Mutating an antibody Fv against a DUF6968 domain protein

The starting design was an antibody Fv set against a DUF6968 domain-containing protein from Oxalobacteraceae. None of these binders was made or assayed; all structures and binding effects are predictions.

Target sequence: MKIENPTIIATEEIIWLREDGDEILIQANVGKPYEQVGAWACPAALIGVDGRYPDIVGGSSMQALHLAIRLIRQRLEHLIDAGEVLLYRNDRNCRWDLDSLNTSFGLG

Starting design: VH: QVQLQQSGPELVKPGASVKISCKASGYTFTKYDMNWVKQRPGQGLEWIGRIYPNSGRTNYSEKFKGKATLTADKSSSTAYMHLSSLTSVDSAVYFCAREYYDDDSSALMDYWGQGTSVTVSS VL: DILLTQSPAILSVSPGERVSLSCRASQSIEFFLHWYQQRTNGSPRPLIKYASELVSGIPSRFSGSGSGTDFTLNINSVESEDIADYFCQQVYSPTYTFGAGTKLELK

Here is the predicted structure of the unmutated complex.
Amino acid sequence: MKIENPTIIATEEIIWLREDGDEILIQANVGKPYEQVGAWACPAALIGVDGRYPDIVGGSSMQALHLAIRLIRQRLEHLIDAGEVLLYRNDRNCRWDLDSLNTSFGLG
Amino acid sequence: QVQLQQSGPELVKPGASVKISCKASGYTFTKYDMNWVKQRPGQGLEWIGRIYPNSGRTNYSEKFKGKATLTADKSSSTAYMHLSSLTSVDSAVYFCAREYYDDDSSALMDYWGQGTSVTVSS
Amino acid sequence: DILLTQSPAILSVSPGERVSLSCRASQSIEFFLHWYQQRTNGSPRPLIKYASELVSGIPSRFSGSGSGTDFTLNINSVESEDIADYFCQQVYSPTYTFGAGTKLELK
């Protein structure tokens, strides 16, 4: 279910601002899709929130990649909906919201 | 080594309140959510809620809103649960449990306290 | 809240038997399900995370499968130390829930 030492092909770094100025660095990672018997799988992780997921299965490399990105978006959306504050690493005055999630990770 | 030491058994009358403690050691208390879980005799586990000790931010199961109040004291590395207006259905063992996985974040309850028995009797 | 229904409530087995414990969610939770073991008079301990991932230090006779709404915990050759209660937990929602548990007992 998990390929060893996946090749990471995309990363988004997000600052999770907990109250009292405590910060967690979230790393949203997507790895290179690889072929399984009758399917494709895509490594995915949300380090700082859920950790590394089981590799995401799809019918094609494109579908597996899409489903991995979509999962990450959903989990970040759950945090925002719960009232958590997510900031851009390169601009601490800028918050992630549903529009920025759509821009960076696609529509939910 | 991570330890969660809970306060001792409570025997209380209906309508009373109780405050259970969970003292953490062996890790940075303020960096991990602390969960509380109810288990009645011969029953399953019920999630009550969690607290992030650094900020005091809480999330509660809808069933336990108004029944349980979670707090934390950063200076003593101790989480607390206050249960109010106790009735016989509140008689249970209550656990605290740390949320952990390989990094600074959450979802797996890896270490649990020993449990605190609360008995509500007339 | 997301409801988790575990079945059977009680499962009687002999050592060496293969067993399967079911957990069904009231809505899709993808793979966001953990399994815990609780021995008599003990505290729960994690066995399986994210439906199928064996927690470090847990014997390989334990395995998990499923996604969406239907999940299974397997023990391929039960040992006497496996006599315990088993609980599933969903972490799909920030509002966690547990199943009611399956009690595994000796025949």

Residues are numbered sequentially along each chain, without an antibody numbering scheme. The heavy chain sat on the target's strands and adjoining loops. Its Asp33 formed a salt bridge with target Arg18, its Arg57 another with Glu84, and its Asp103 rested on Ile47. The light chain laid Phe31 and Phe32 over target Tyr53 and the helical residue Leu71, while its Glu53 paired with Lys2. Each step mutated the template, meaning the best design so far, and was judged against it.

Step 1. Heavy-chain tyrosine 52 was changed to aspartate, and light-chain glutamate 30 to aspartate. The result was inferior by the score, and the template stood. In CDR-H2, Tyr52 had packed on target Arg18 and hydrogen-bonded to Asp22. Aspartate gave up both for a salt bridge with Arg18, but heavy-chain Asp33 lost its own bridge to that arginine, so the charge pair had merely moved. Light-chain position 30 only grazed the target in either form.

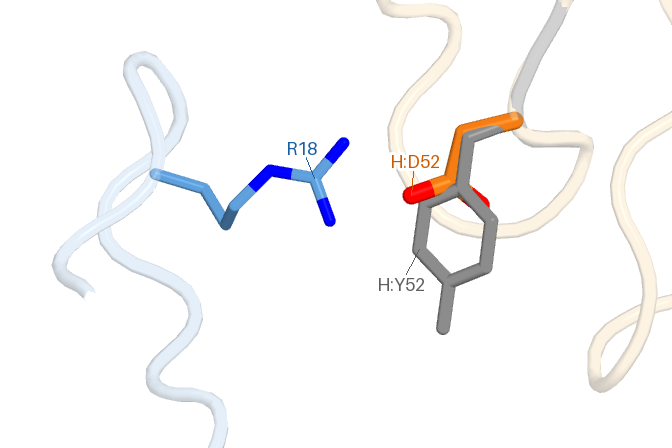
Heavy-chain tyrosine 52 to aspartate beside target Arg18, with the old binder laid onto the new pose; the old side chain is gray, the new one orange and the target blue. Here and below, any dashes link polar atoms that lie close in one sampled model; some don't hold up in repeat predictions, and the text doesn't count them.

Step 2. Light-chain valine 91 and proline 94, both in CDR-L3, each became arginine. The modelled interaction got stronger, and this design became the template. Arg91 kept the valine's backbone hydrogen bond to target Arg75 and added a salt bridge with Asp50, which plausibly outweighed bringing its charge near Arg75. Arg94 brushed target Trp16 and Leu79, where proline had made no steady contact.

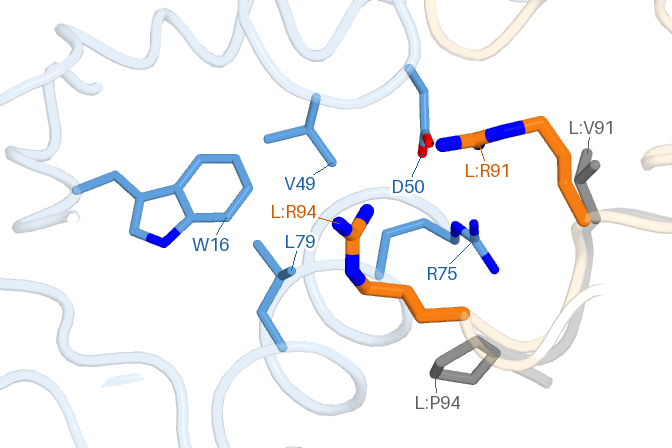
Light-chain valine 91 and proline 94 to arginine, with target Trp16, Val49, Asp50, Arg75 and Leu79.

Step 3. Heavy-chain arginine 57 went to serine, and heavy-chain aspartate 102 to tyrosine. The pair was superior by the score and was carried forward. Serine surrendered the salt bridge with target Glu84, but also removed a positive charge that had lain close to Arg18. In CDR-H3, Tyr102 packed on target Ile24 and Gly48, whereas aspartate had scarcely reached Gly51, and neighbouring Tyr101 gained a backbone hydrogen bond with Gly48. Reduced repulsion, new packing or both could account for the gain.

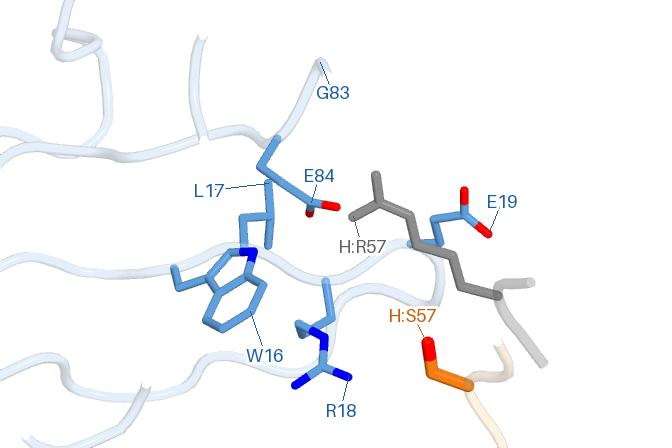
Heavy-chain arginine 57 to serine, near target Trp16, Arg18, Glu19 and Glu84.

Step 4. Within heavy-chain CDR-H3, tyrosine 101 was mutated to valine, serine 105 to aspartate and alanine 107 to proline. The modelled interaction strengthened, and all were kept. Val101 retained the backbone bond and packing with target Gly48, though it let go of Val49. Asp105 made a backbone-to-backbone hydrogen bond with target Arg52, which serine had hardly touched. Pro107 lay on target Asp50 as alanine had, and its ring may have stiffened the loop.

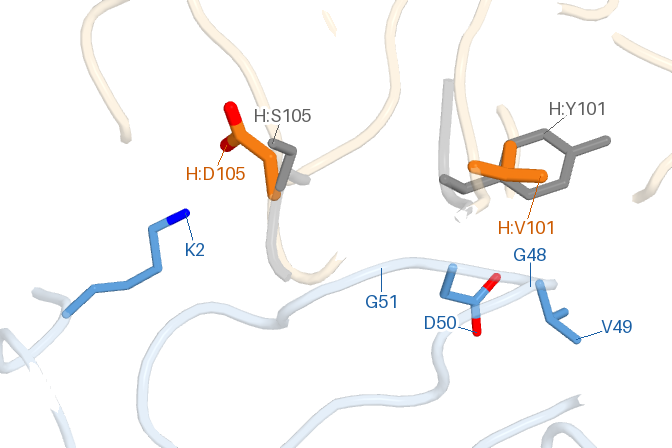
Heavy-chain tyrosine 101 to valine and serine 105 to aspartate, with target Lys2 and Gly48 to Gly51.

Step 5. Heavy-chain serine 106 and light-chain phenylalanine 31 were both changed to tryptophan. By the score this was far inferior, and the template was unchanged. Ser106 had hydrogen-bonded to target Lys2 and the backbone of Arg52; tryptophan replaced those bonds with packing that extended to Tyr53 and Pro54. Light-chain Trp31 no longer covered Tyr53 and Pro54, lying instead on Ile56 and Leu71. The bulky rings may have competed for one surface.

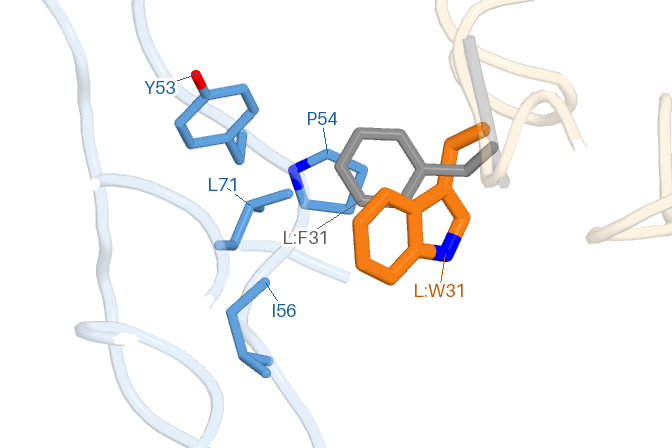
Light-chain phenylalanine 31 to tryptophan, with target Tyr53, Pro54, Ile56 and Leu71.

Step 6. The heavy chain took tyrosine 52 to arginine, aspartate 104 to asparagine and leucine 108 to serine. This design was superior by the score and replaced the template. Tyr52 by now only skimmed target Asp22 and Ile24, whereas arginine formed a salt bridge with the former and packed on the latter. Asn104 stayed on target Ile47 and added packing on target Arg52, and heavy-chain Ser57 gained a hydrogen bond to Asp20. Position 108 made no steady contact before or after. A better fit to the acidic patch was a likely contributor, though no mutation was tested alone.

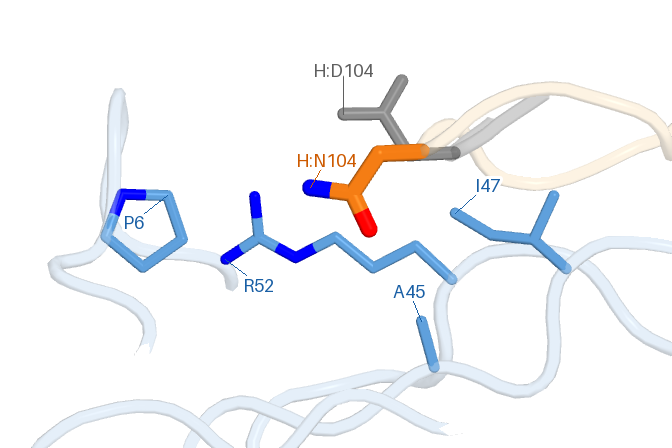
Heavy-chain aspartate 104 to asparagine, with target Pro6, Ala45, Ile47 and Arg52.

Step 7. Heavy-chain asparagine 59 became aspartate, and heavy-chain tyrosine 102 became serine. The modelled interaction got weaker, so neither was kept. Asp59 turned a glancing contact with target Arg18 into a salt bridge. However, Ser102 lost the ring's packing on Gly48, and heavy-chain Ser57 lost its hold on Asp20 and Asp22. The new charge pair apparently did not repay these losses.

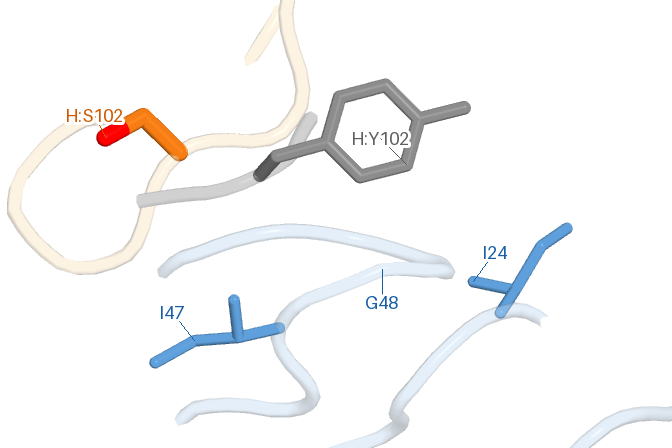
Heavy-chain tyrosine 102 to serine, with target Ile24, Ile47 and Gly48.

Step 8. Heavy-chain glycine 56 to serine and threonine 58 to alanine were combined with light-chain phenylalanine 32 to valine. The design proved far inferior by the score and was dropped. No reliable pose emerged, so its contacts could not be read. In the template, the heavy-chain positions were peripheral, while Phe32 in CDR-L1 packed on target Asp50, Tyr53, Leu71 and Arg75. Losing that ring was a plausible cause, although replacing glycine could also have strained CDR-H2.

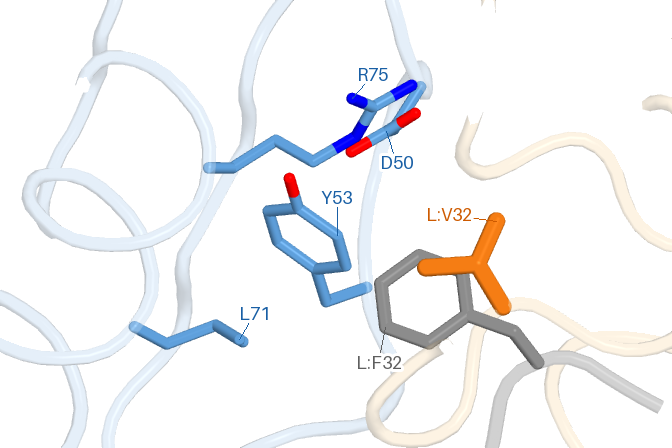
Light-chain phenylalanine 32 to valine, with target Asp50, Tyr53, Leu71 and Arg75.

Step 9. Heavy-chain serine 57 was mutated to lysine, and heavy-chain aspartate 105 to serine. The modelled interaction weakened, and the template stayed. Ser57 had hydrogen-bonded to target Arg18 and Asp20; lysine merely lay against Arg18 and Glu19, forming no salt bridge despite the nearby acids. Ser105 preserved the backbone bond to target Arg52 but lacked the salt bridge that Asp105 made with Lys2 in the template.

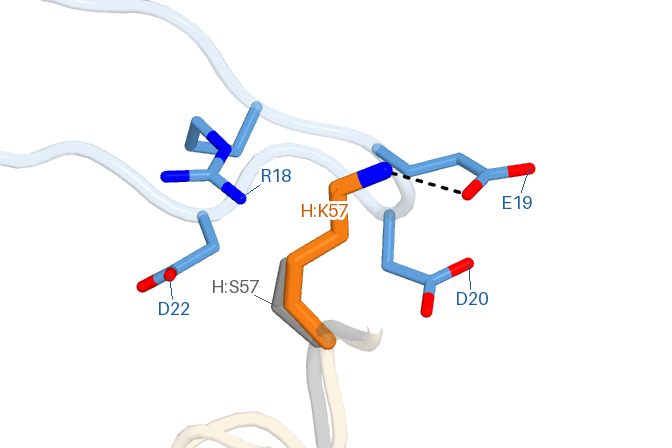
Heavy-chain serine 57 to lysine, with target Arg18, Glu19, Asp20 and Asp22.

Step 10. On the light chain, tyrosine 50 went to phenylalanine, arginine 91 to tyrosine and tyrosine 92 to valine. The modelled interaction became much weaker, and the variant was set aside. Phe50, in CDR-L2, still packed but had no hydroxyl to bond to the backbone of target Asp50. Tyr91 lost the salt bridge to that same aspartate, and Val92 kept its backbone bond to Arg75 but left His78. The pose shifted, and heavy-chain Arg52 parted from target Asp22 and approached the like-charged Arg18.

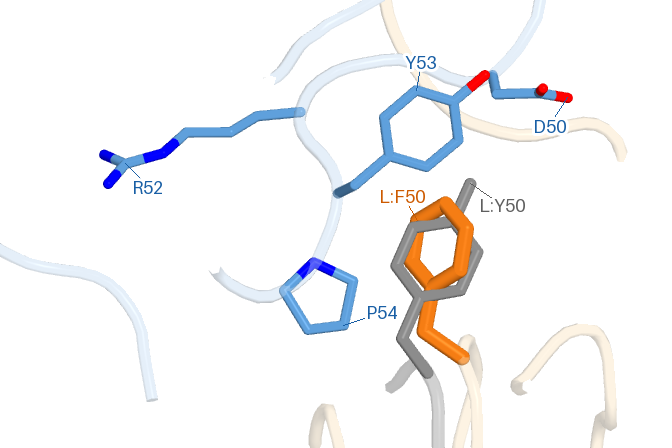
Light-chain tyrosine 50 to phenylalanine, with target Asp50, Arg52, Tyr53 and Pro54.

Step 11. Heavy-chain arginine 52 was changed to asparagine, together with heavy-chain aspartate 105 to serine. The score ranked this inferior, leaving the template in place. The short, neutral Asn52 held neither target Asp22 nor Ile24, and Ser105 again kept its backbone bond without the bridge to Lys2. Each mutation removed a charge pair, so their costs could not be separated.

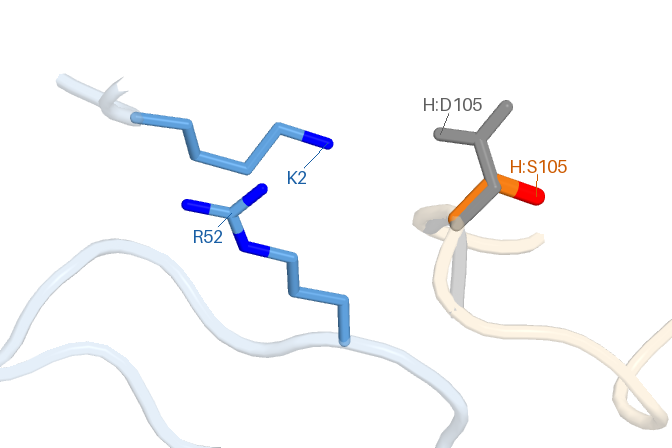
Heavy-chain aspartate 105 to serine, with target Lys2 and Arg52.

Step 12. The heavy chain received serine 57 to isoleucine, threonine 58 to valine and aspartate 103 to glutamate. This was much inferior by the score and was discarded. Ile57 pressed on target Arg18 and Asp20 without serine's hydrogen bonds, Val58 lost even a faint contact, and position 103 remained marginal. Heavy-chain Arg52 and Ser55 both lost their bonds to target Asp22, suggesting that nonpolar branches had unsettled the polar network around CDR-H2.

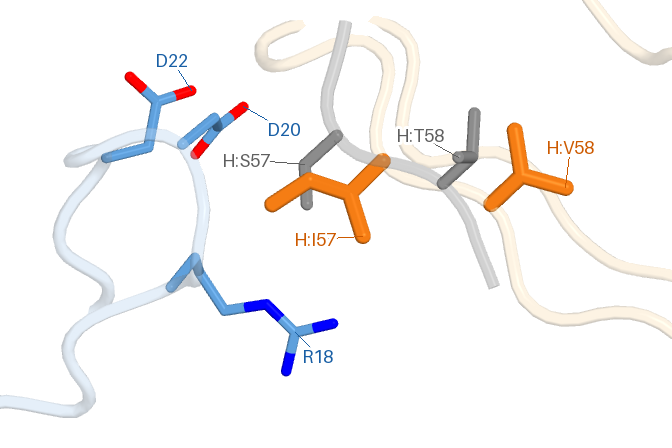
Heavy-chain serine 57 to isoleucine and threonine 58 to valine, with target Arg18, Asp20 and Asp22.

Step 13. Heavy-chain threonine 58 and light-chain phenylalanine 32 each became leucine. The modelled interaction got weaker, and the template was retained. Position 58 stayed at the rim. Leu32 kept only target Arg75, losing Asp50, Tyr53 and Leu71, and new contacts elsewhere did not rescue the design. As with valine, an aliphatic side chain seemed a poor substitute for the broad, flat ring.

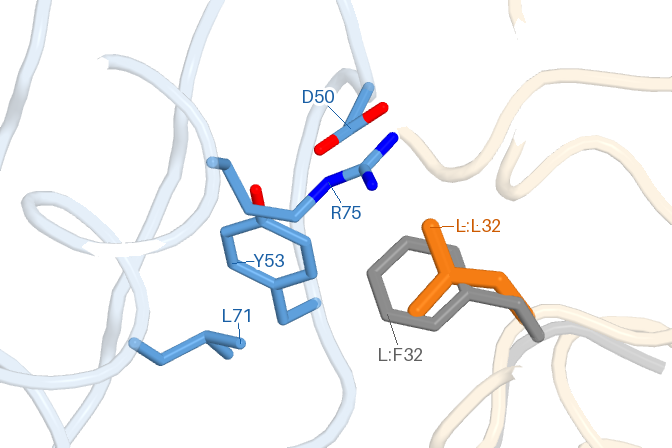
Light-chain phenylalanine 32 to leucine, with target Asp50, Tyr53, Leu71 and Arg75.

Step 14. Heavy-chain tyrosine 102 was mutated to aspartate, and heavy-chain asparagine 104 to phenylalanine. The outcome was inferior by the score, and neither was adopted. Phe104 extended its packing beyond target Ile47 and Arg52 to Pro6, Ile8 and Ala45. Yet Asp102 lost the packing on Gly48, and heavy-chain Arg52 lost its bridge to Asp22. Any benefit from the phenylalanine may therefore have been masked.

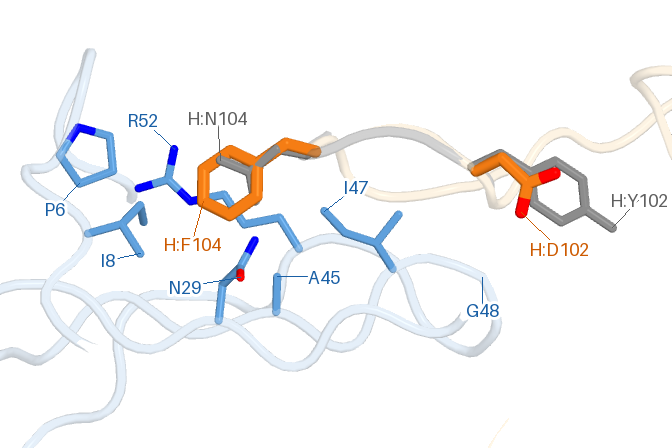
Heavy-chain asparagine 104 to phenylalanine and tyrosine 102 to aspartate, with target Pro6, Ile8, Asn29, Ala45, Ile47, Gly48 and Arg52.

Step 15. Light-chain phenylalanine 31 went to isoleucine, and light-chain tyrosine 50 to phenylalanine. The modelled interaction weakened greatly, and the template stood. Phe31 had covered target Tyr53, Pro54, Ile56 and Leu71, a nonpolar patch that isoleucine only grazed. Phe50 packed on Tyr53 and Pro54 but again lacked the bond to Asp50. Hydrogen bonds gained by light-chain Arg91 and Tyr92 evidently did not compensate.

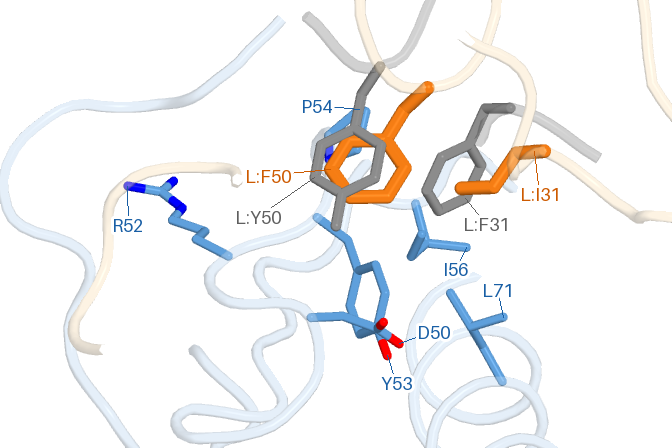
Light-chain tyrosine 50 to phenylalanine and phenylalanine 31 to isoleucine, with target Asp50, Arg52, Tyr53, Pro54, Ile56 and Leu71.

Step 16. Heavy-chain arginine 52 to tyrosine and tyrosine 102 to aspartate were joined by light-chain tyrosine 92 to aspartate. The design was far inferior by the score and was not kept. Tyr52 made no steady contact in place of the bridge to target Asp22, and heavy-chain Ser55 and Ser57 lost hydrogen bonds to Asp22 and Asp20. Asp102 barely reached Gly48, while light-chain Asp92 gave up both the bond to Arg75 and the packing on His78. The damage was probably cumulative.

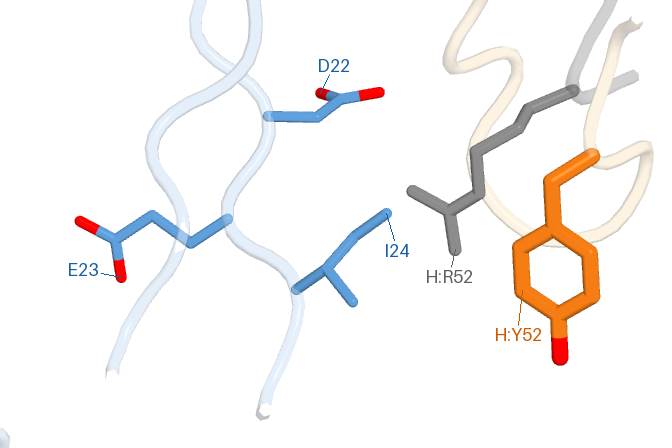
Heavy-chain arginine 52 to tyrosine, with target Asp22, Glu23 and Ile24.

The best design overall was the template from step 6, which carried the mutations of steps 2, 3, 4 and 6. It was far superior to the start by the score, and its interface was predicted with confidence.

Final design: VH: QVQLQQSGPELVKPGASVKISCKASGYTFTKYDMNWVKQRPGQGLEWIGRIRPNSGSTNYSEKFKGKATLTADKSSSTAYMHLSSLTSVDSAVYFCAREYVYDNDSPSMDYWGQGTSVTVSS VL: DILLTQSPAILSVSPGERVSLSCRASQSIEFFLHWYQQRTNGSPRPLIKYASELVSGIPSRFSGSGSGTDFTLNINSVESEDIADYFCQQRYSRTYTFGAGTKLELK

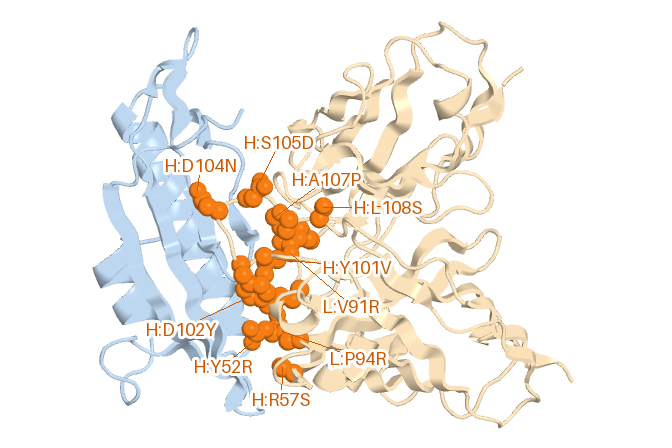
The final complex, with the target pale blue, the binder pale orange and side chains that differ from the start as orange spheres.

Because mutations came in groups, the preferences of single positions remain inferences. On the heavy chain, the predictions favored Arg52 against target Asp22 and Ile24, supported by small hydroxyl side chains at 55 and 57 that bonded to Asp22, Asp20 and Arg18. In CDR-H3 they favored backbone pairing from Val101 and Asp105 to target Gly48 and Arg52, an aromatic ring at 102 over Gly48, and an acid at 105 with a serine at 106 facing Lys2.

On the light chain, they favored phenylalanines at 31 and 32 over the target's Tyr53 and Leu71 patch, and Tyr92 against His78. Target Asp50 was best met by the hydroxyl of Tyr50 and the charge of Arg91, while light-chain Glu53 and Arg94 paired with target Lys2 and Glu84. The predictions argued against resizing the CDR-L1 rings, putting bulk at heavy-chain 57 or 106, and buying a salt bridge to target Arg18 at the expense of existing contacts.